# Designing a nanobody against a HicB family antitoxin

The target is a type II toxin-antitoxin system HicB family antitoxin from a Chloroflexota bacterium.

Target sequence: MKRSLDDYLSLRYEFHVIPDPDGLPAYVVLFPDLPGCLTQVERLDEVIPMAEDVRRLWLETAYEQGLEIPLPGSQAAAQLAST

Starting nanobody, numbered sequentially along its chain: QVQLQESGGGLVQAGGSLRLSCAASGGDVIIFFMAWFRQAPGKAREFAAGINTARGTTDYEDSVKGRFTISRDNAKNTMYLQMNSLKPEDTAVYYCAASSRPALWNPSDESEYDYWGKGTQVTVSS

Folding the sequences together gives this model.
């Protein structure tokens, strides 16, 4: 089934906040279902706004380039299928 | 992974122009930022110009602002640097760099860029 960009933007993708062990920026924010979709922030209060910004930008760019966009939870499903 | 190929470097007299190209190929990640860094003989490599490929926004180091123009052809996944009014101090190896991160903490920081070309020499004679 084909989805519109607005459909993808409405999906709920989880993201992870990971302390940077080597520490120039303090935190990595990444979306496990969206390959390469990550950024770094210095302060915890930057996490939510940056997560929303990078999610939107990733989806918009992937959609415009005609790339396949994974659904939420697809990375967990792919890992299970490979075991 | 992603491979970056620079072209367009060469020798030019002061006041002249050159256009650098950087083609990105390979990999299955989205490239959100591309940039040119340059390294003059005996100096640290420094940011010259960058582009957010999705938003089309650009950023320039102050010494090149108004003379250099960065642009991108999304269909060809290729970035360009138009260098006008070249000066001898623009002489450097110019490196193409790319990042798959949708947002950068510091766009002028080399550590933000995961993919690098081999560089192309630009020489500006007086």
């Amino acid at each position: 089934m084909k989805r519109s960009l607005d459909d993808y933007l409405s999906l709920r993708y989880e993201f992870h906040v990971i302390p940077d062990p080597d520490g120039l920026p303090a935190y990595v924010v990444l979306f496990p279902d969206l390959p390469g979709c990550l950024t770094q922030v210095e302060r915890l209060d930057e996490v939510i706004p940056m997560a929303e910004d990078v999610r939107r930008l990733w989806l918009e760019t992937a959609y415009e380039q005609g790339l396949e966009i994974p659904l939420p939870g697809s990375q967990a499903a792919a890992q299970l299928a490979s075991t | 992974q992603v491979q970056l190929q620079e072209s367009g470097g060469g020798l030019v007299q002061a006041g002249g122009s050159l256009r650098l190209s950087c083609a990105a190929s390979g990999g299955d990640v989205i490239i959100f930022f591309m940039a040119w860094f340059r390294q003059a003989p005996g100096k640290a490599r420094e940011f010259a110009a960058g582009i957010n490929t999705a938003r089309g926004t650009t950023d320039y180091e102050d010494s090149v602002k108004g003379r250099f123009t960065i642009s991108r052809d999304n269909a060809k996944n290729t970035m360009y640097l138009q260098m006008n009014s070249l000066k001898p101090e623009d002489t450097a190896v110019y490196y193409c760099a790319a990042s798959s991160r949708p947002a950068l903490w510091n766009p002028s920081d080399e550590s933000e860029y995961d993919y690098w070309g081999k560089g192309t020499q630009v020489t500006v004679s007086s």

Every structure and change in binding described here is a computer prediction, and none has been measured.

## Step 1: R55P and A103V

What happens when the starting nanobody takes R55P in CDR2 and A103V in CDR3?

Prediction: Computed binding goes down, so the starting sequence remains the working design. Binder Arg55 forms a salt bridge with target Asp53, and binder Ala103 makes a backbone hydrogen bond to target Thr39. The variant cannot be placed reliably on the target. Proline has no charge to sustain a salt bridge, but either substitution could be responsible.

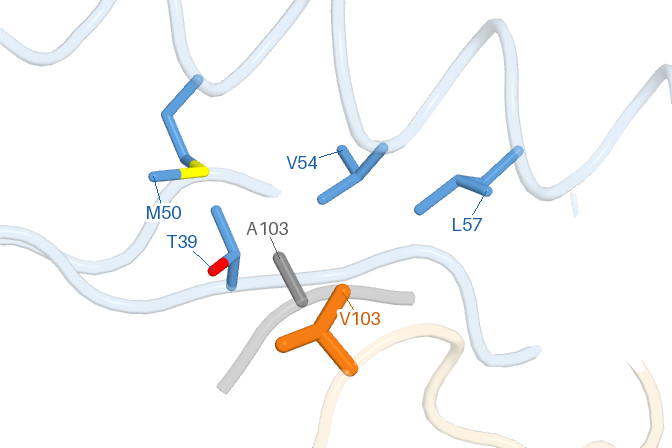
A103V, with the old side chain in gray, the new one in orange, and target Thr39, Met50, Val54 and Leu57 in blue. In every panel, a dashed line is a polar contact in that particular model; the text counts only contacts that most of the models share.

## Step 2: R101L

How does R101L, which trades a CDR3 charge for a hydrophobic side chain, affect the design?

Prediction: It lowers computed binding and is dropped. Binder Arg101 rests against Leu38 on a target strand. Leucine might seem a natural partner there, but the variant's binding position is uncertain, and the contacts do not explain the loss.

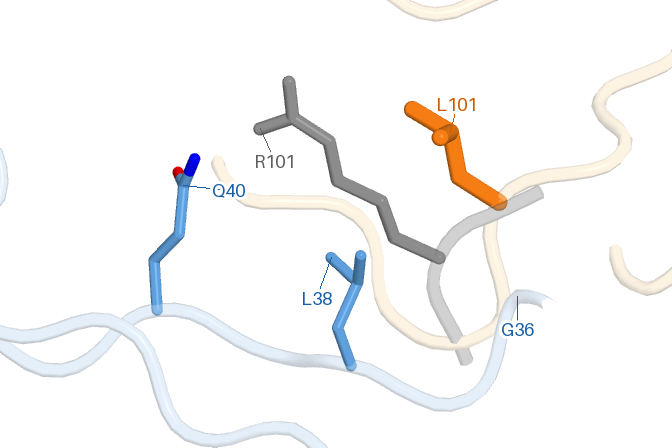
R101L beside target Gly36, Leu38 and Gln40.

## Step 3: F32I

What comes of replacing a CDR1 aromatic ring with a branched side chain, through F32I?

Prediction: Computed binding falls, and the binder keeps Phe32. Its ring lies against Leu57, Trp58 and Thr61 on a target helix. Isoleucine probably covers less of that surface, though there is no dependable structure to show it.

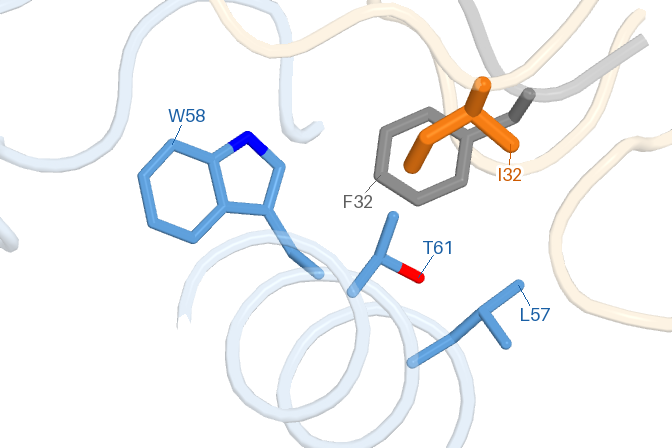
F32I with target Leu57, Trp58 and Thr61.

## Step 4: A103F and W105Y

How does the design respond to A103F and W105Y together in CDR3?

Prediction: Computed binding drops sharply, and neither is kept. Binder Ala103 hydrogen-bonds through its backbone to target Thr39, while binder Trp105 covers target Val41 and Glu42. The new contacts are uncertain. Phenylalanine may crowd the strand, or tyrosine may offer too little surface.

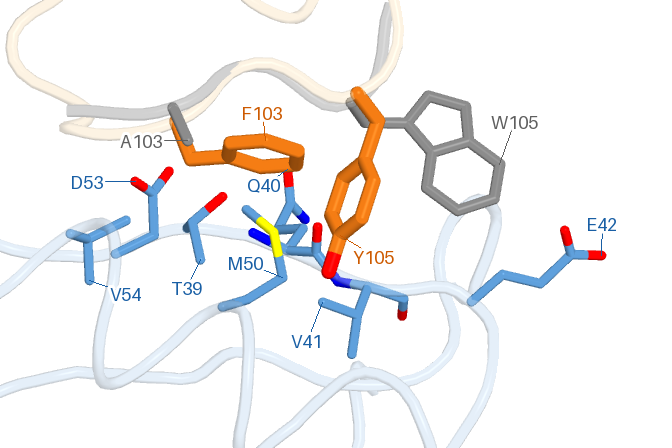
W105Y and A103F, laid onto the earlier design's pose, with target residues including Thr39, Val41 and Glu42.

## Step 5: F32W

What if F32W enlarges the ring in CDR1?

Prediction: Computed binding goes far down, leaving the working design unchanged. Phenylalanine fits against target Leu57, Trp58 and Thr61, whereas tryptophan yields no trustworthy arrangement. Aromatic character alone appears insufficient, and the ring's size probably matters.

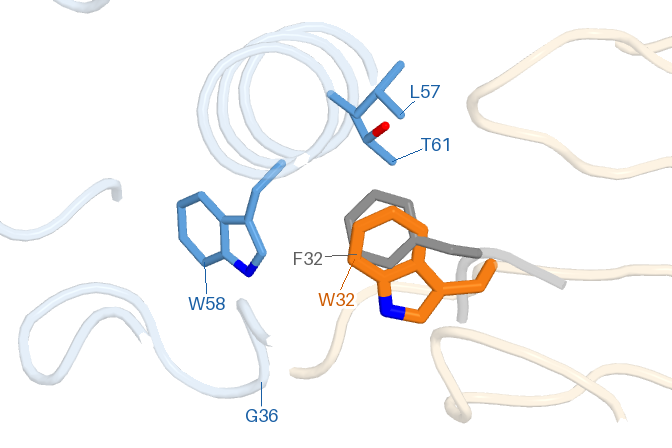
F32W near target Gly36, Leu57, Trp58 and Thr61.

## Step 6: F32Y, S100Y and A103M

Where does F32Y in CDR1 lead when joined by S100Y and A103M in CDR3?

Prediction: The result is a large fall in computed binding, and the set is discarded. Beforehand, binder Phe32 meets the target helix, Ser100 grazes target Gly36, and Ala103 bonds to target Thr39. Every replacement is larger, so crowding is plausible, but the variant has no clear placement.

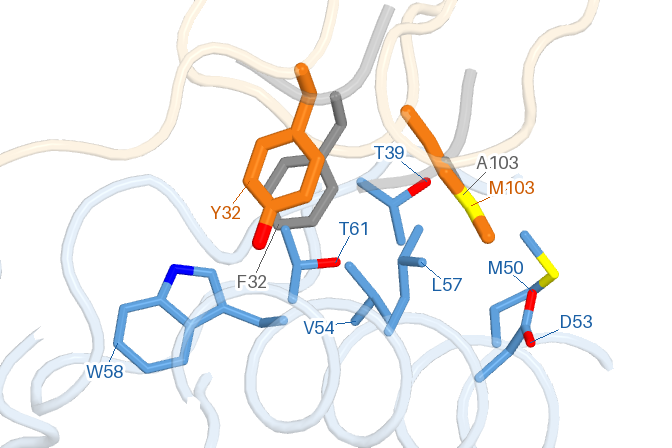
F32Y and A103M among target residues including Thr39, Val54, Leu57 and Trp58.

## Step 7: N52K, R101T and L104I

What follows from N52K in CDR2, along with R101T and L104I in CDR3?

Prediction: Computed binding declines steeply, and none carries forward. Binder Asn52 has no consistent target contact, Leu104 only brushes target Thr39, and Arg101 leans on target Leu38. Step 2 makes the lost arginine a suspect, although the new contacts are unknown and the other substitutions may contribute.

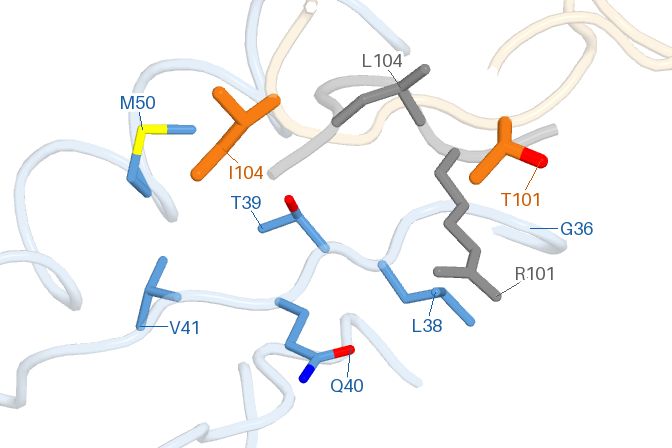
R101T and L104I with target residues including Leu38, Thr39 and Gln40.

## Step 8: D28N and S100Q

What do the amide side chains of D28N in CDR1 and S100Q in CDR3 do?

Prediction: Computed binding goes up, and both enter the working design. Binder Gln100 settles against Gly36 in a target loop, which serine scarcely reaches. Binder Asn28, like the aspartate before it, has no steady partner, and binder Pro102 loses its contact with target Trp58. Glutamine's longer reach may help, but so might removing a negative charge near an acidic target.

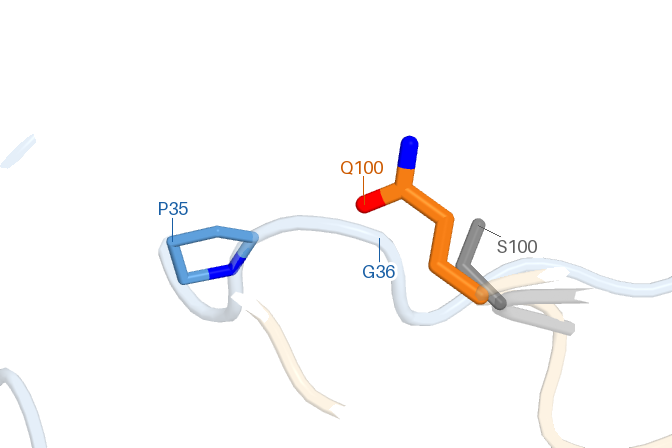
S100Q beside target Pro35 and Gly36.

## Step 9: I30Y, F32Y and R101V

How does this new working design take I30Y and F32Y in CDR1, plus R101V in CDR3?

Prediction: Computed binding goes down heavily, and the substitutions are set aside. Binder Ile30 nestles among target Trp58, Thr61, Ala62 and Leu67, next to the patch under binder Phe32. In this design, binder Arg101 both touches target Leu38 and hydrogen-bonds to target Gln40. The variant's geometry is unresolved, but valine's side chain cannot make that bond, and the tyrosines may be too bulky or polar.

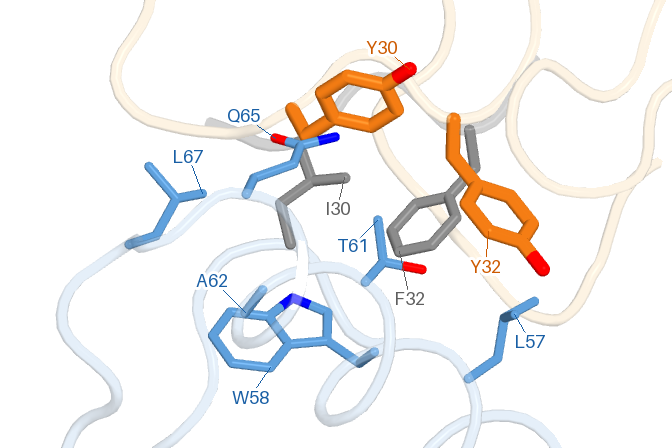
I30Y and F32Y, laid onto the earlier design's pose, with target residues including Trp58, Thr61 and Leu67.

## Step 10: I30F, Q100R and P102D

What is the effect of I30F in CDR1 combined with Q100R and P102D in CDR3?

Prediction: Computed binding is much lower, so the working design stands. Binder Ile30 normally sits against the target helix, Gln100 against target Gly36, and Pro102 against target Cys37 and Val54. No reliable complex emerges for the variant. Burying aspartate's charge in those last, nonpolar surroundings is one possible cost.

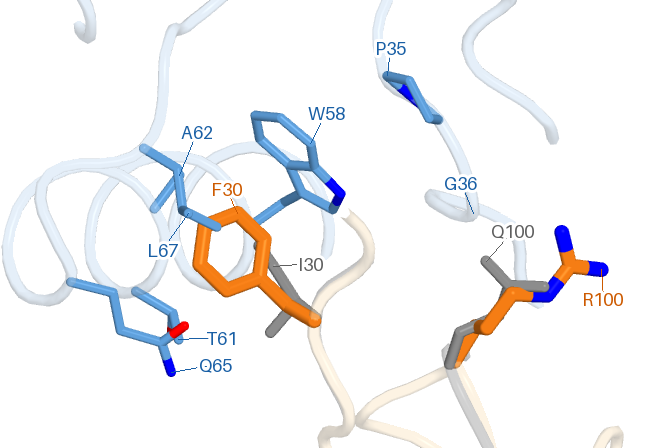
I30F and Q100R, laid onto the earlier design's pose, with target residues including Gly36, Trp58 and Leu67.

## Step 11: F32L

How does leucine fare in CDR1, with F32L alone?

Prediction: It sends computed binding far down and is rejected. Leucine is hydrophobic, but probably cannot reproduce the flat face that phenylalanine presents to target Leu57, Trp58 and Thr61. Its own contacts cannot be assigned with confidence.

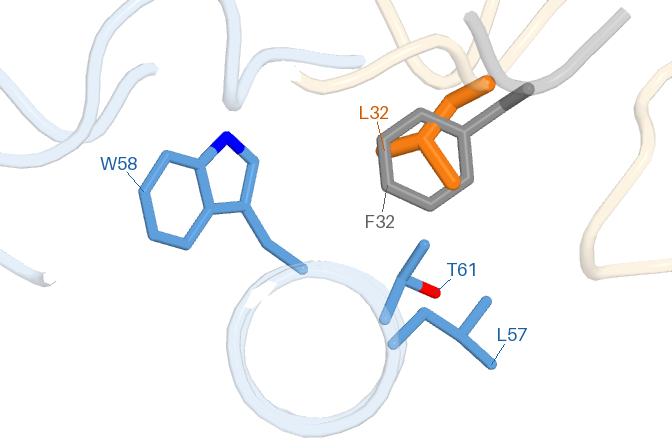
F32L with target Leu57, Trp58 and Thr61.

## Step 12: F32W

What does F32W do now that the binder carries Asn28 and Gln100?

Prediction: Computed binding again drops steeply, and binder Phe32 stays. Its packing against target Leu57, Trp58 and Thr61 gives way to an uncertain arrangement. The substitutions from step 8 apparently do nothing to accommodate the larger ring.

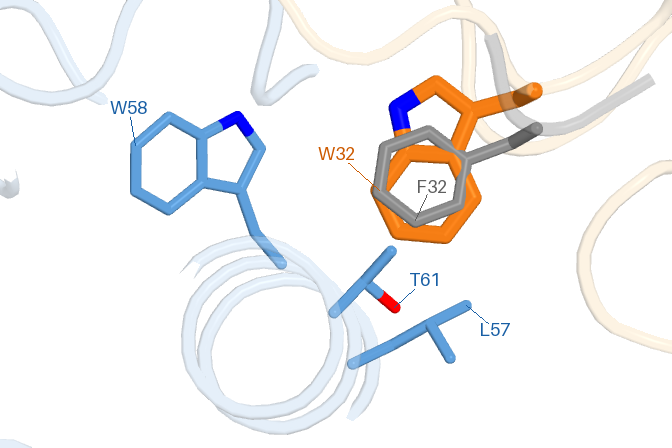
F32W beside target Leu57, Trp58 and Thr61.

## Step 13: P102G and A103M

What happens when neighbouring CDR3 residues change through P102G and A103M?

Prediction: Computed binding falls a long way, and both are abandoned. Binder Pro102 contacts target Cys37 and Val54, beside the backbone bond from binder Ala103 to target Thr39. Glycine may loosen the loop and methionine may crowd it, though no firm structure supports either idea.

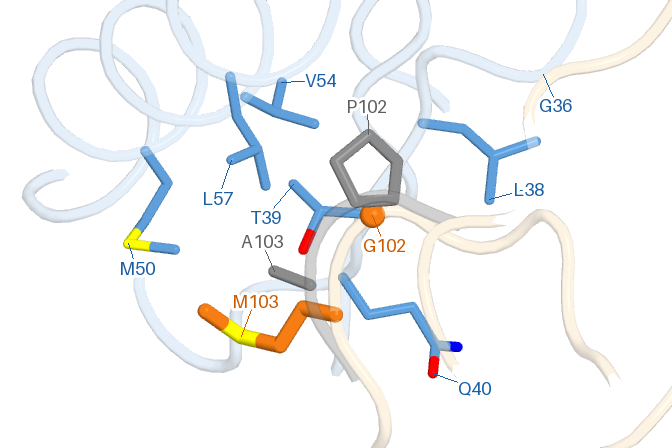
P102G and A103M with target residues including Gly36, Thr39 and Val54.

## Step 14: P102H

What does P102H do to the design on its own?

Prediction: Computed binding goes sharply down, and histidine is not retained. The compact proline fits against target Cys37 and Val54, while the variant has no settled position. Histidine's larger, polar ring may simply not fit this space.

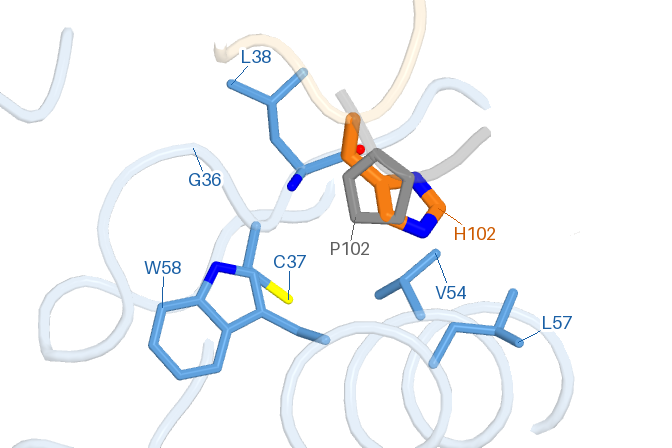
P102H among target residues including Cys37, Val54 and Trp58.

## Step 15: F32M, P102G and W105Y

How do F32M in CDR1 and P102G and W105Y in CDR3 perform together?

Prediction: They bring a large loss of computed binding, and none is adopted. Binder Phe32 covers the target helix, Pro102 meets target Cys37 and Val54, and Trp105 lies against target Pro25, Val41 and Glu42. Each replacement is smaller and could thin the packing, but the resulting interface is too uncertain to inspect.

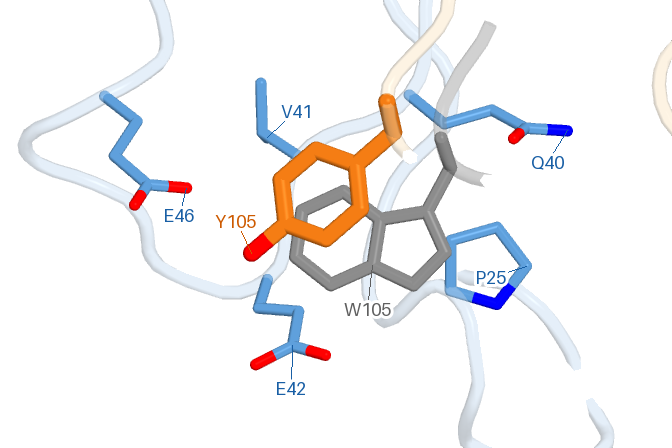
W105Y with target residues including Pro25, Val41 and Glu42.

## Step 16: P102T

What changes when P102T puts threonine into CDR3?

Prediction: Computed binding rises greatly, and P102T joins the working design. Binder Thr102 keeps proline's contacts with target Cys37 and Val54 and adds packing against target Leu57 and Trp58. It also forms a backbone-to-backbone hydrogen bond with target Gly36 and bonds to the backbone of target Leu38.

Threonine offers a backbone NH and a hydroxyl, both absent from proline, while remaining much smaller than histidine. That combination probably explains the gain. Nearby, binder Ala103 gains packing against target Thr39, while binder Gln100 loses its packing on target Gly36 and binder Arg101 its bond to target Gln40.

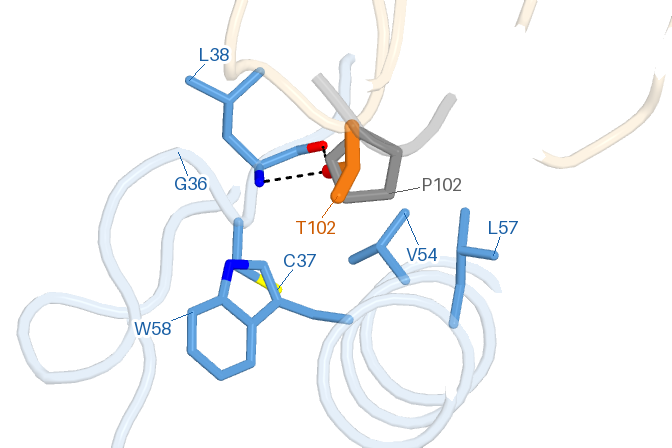
P102T with target Gly36, Cys37, Leu38, Val54, Leu57 and Trp58.

## Step 17: F32I

With Thr102 in the binder, how does F32I turn out?

Prediction: Computed binding goes far down, so phenylalanine remains. This time the new contacts are visible: binder Ile32 reaches target Leu57 and Thr61 but misses Trp58, suggesting that ring-to-ring contact matters. Binder Trp105 also loses target Leu24. New hydrogen bonds from binder Asn28 and Ile31 to target Glu68 and Gln65, respectively, do not compensate, nor does packing of binder Ala103 against target Leu38.

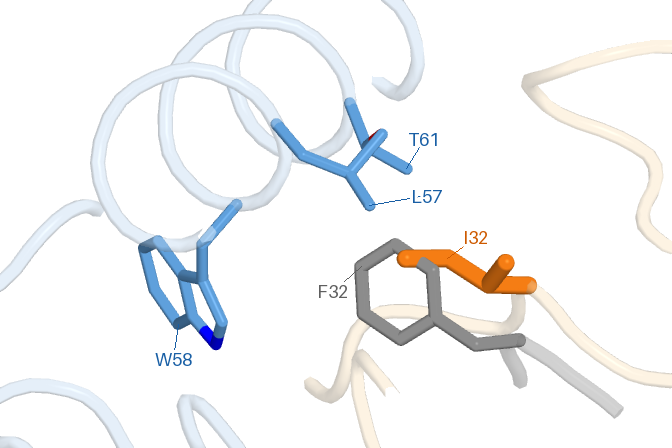
F32I beside target Leu57, Trp58 and Thr61.

## Step 18: A54V, R55Y and A103S

What results from A54V and R55Y in CDR2, together with A103S in CDR3?

Prediction: Computed binding moves up, and all three are carried forward. Binder Val54 presses against target Leu57, which alanine only skims. Binder Ser103 keeps the packing against target Thr39 and adds backbone and side-chain hydrogen bonds to target Gln40. Binder Tyr55 gives up the salt bridge with target Asp53 and merely brushes target Leu57. The added packing and bonds may outweigh that loss, but no single substitution can be credited.

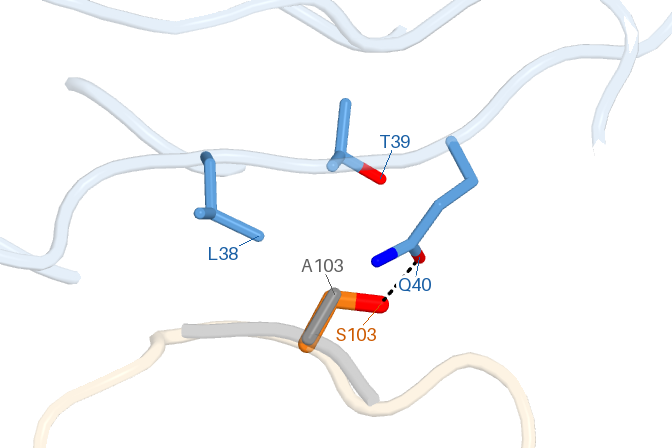
A103S with target Leu38, Thr39 and Gln40.

## Step 19: I30M, V54A and Y55L

How does the design respond to I30M in CDR1, with V54A and Y55L in CDR2?

Prediction: Computed binding goes down, and the working design is unchanged. Binder Met30 retains isoleucine's contacts with target Trp58, Thr61, Ala62 and Leu67. However, binder Ala54 hardly reaches target Leu57, and binder Leu55 has no lasting contact. Binder Ser103 gains packing against target Leu38 but loses its backbone bond to target Gln40. That lost bond and the thinner CDR2 packing are plausible causes, though methionine cannot be excluded.

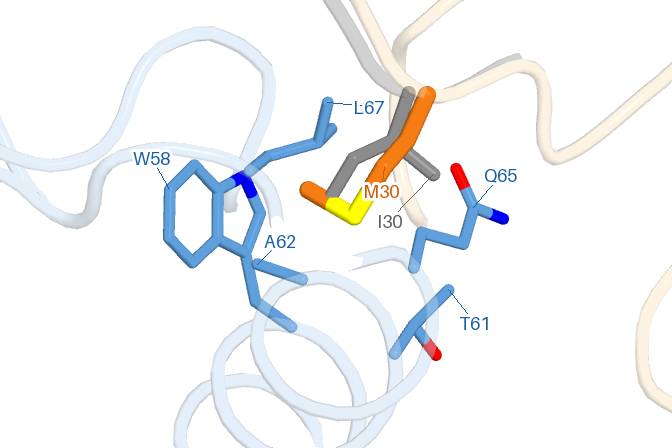
I30M with target Trp58, Thr61, Ala62, Gln65 and Leu67.

## What does this target want from a binder?

The best design overall comes from step 18 and carries D28N, A54V, R55Y, S100Q, P102T and A103S. Its computed binding is far above that of the start, and its interface is predicted with confidence.

Final sequence: QVQLQESGGGLVQAGGSLRLSCAASGGNVIIFFMAWFRQAPGKAREFAAGINTVYGTTDYEDSVKGRFTISRDNAKNTMYLQMNSLKPEDTAVYYCAASQRTSLWNPSDESEYDYWGKGTQVTVSS

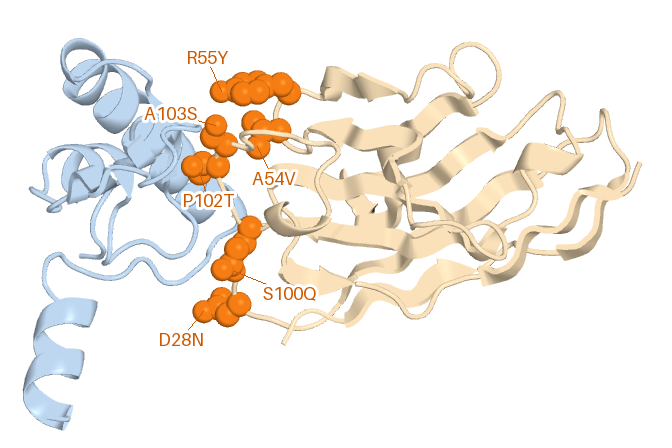
The final complex, with the target in pale blue, the binder in pale orange, and side chains that differ from the start as orange spheres.

Along the target helix, the predictions favor closely fitted hydrophobic side chains. Binder Ile30 meets target Trp58, Thr61, Ala62 and nearby Leu67, binder Phe32 covers target Leu57, Trp58 and Thr61, and binder Val54 adds contact with target Leu57. The evidence is strongest for Phe32, where isoleucine, leucine and tryptophan each lower computed binding on their own.

Along the target strand and the adjoining loop, they favor small residues that can hydrogen-bond. Binder Thr102, the only gain traced to a single substitution, bonds to the backbones of target Gly36 and Leu38 while also touching the helix. Binder Ser103 bonds to target Gln40. On either side, large side chains supply packing: binder Arg101 against target Leu38, and binder Trp105 against target Leu24, Pro25 and Gln40.

The predictions argue against replacing binder Phe32, shortening Arg101 to leucine, or putting histidine at position 102. Aromatics at binder position 30, glycine or aspartate at 102, larger hydrophobic residues at 103 and tyrosine at 105 also look unfavorable, though less certainly, because each appears only alongside other substitutions.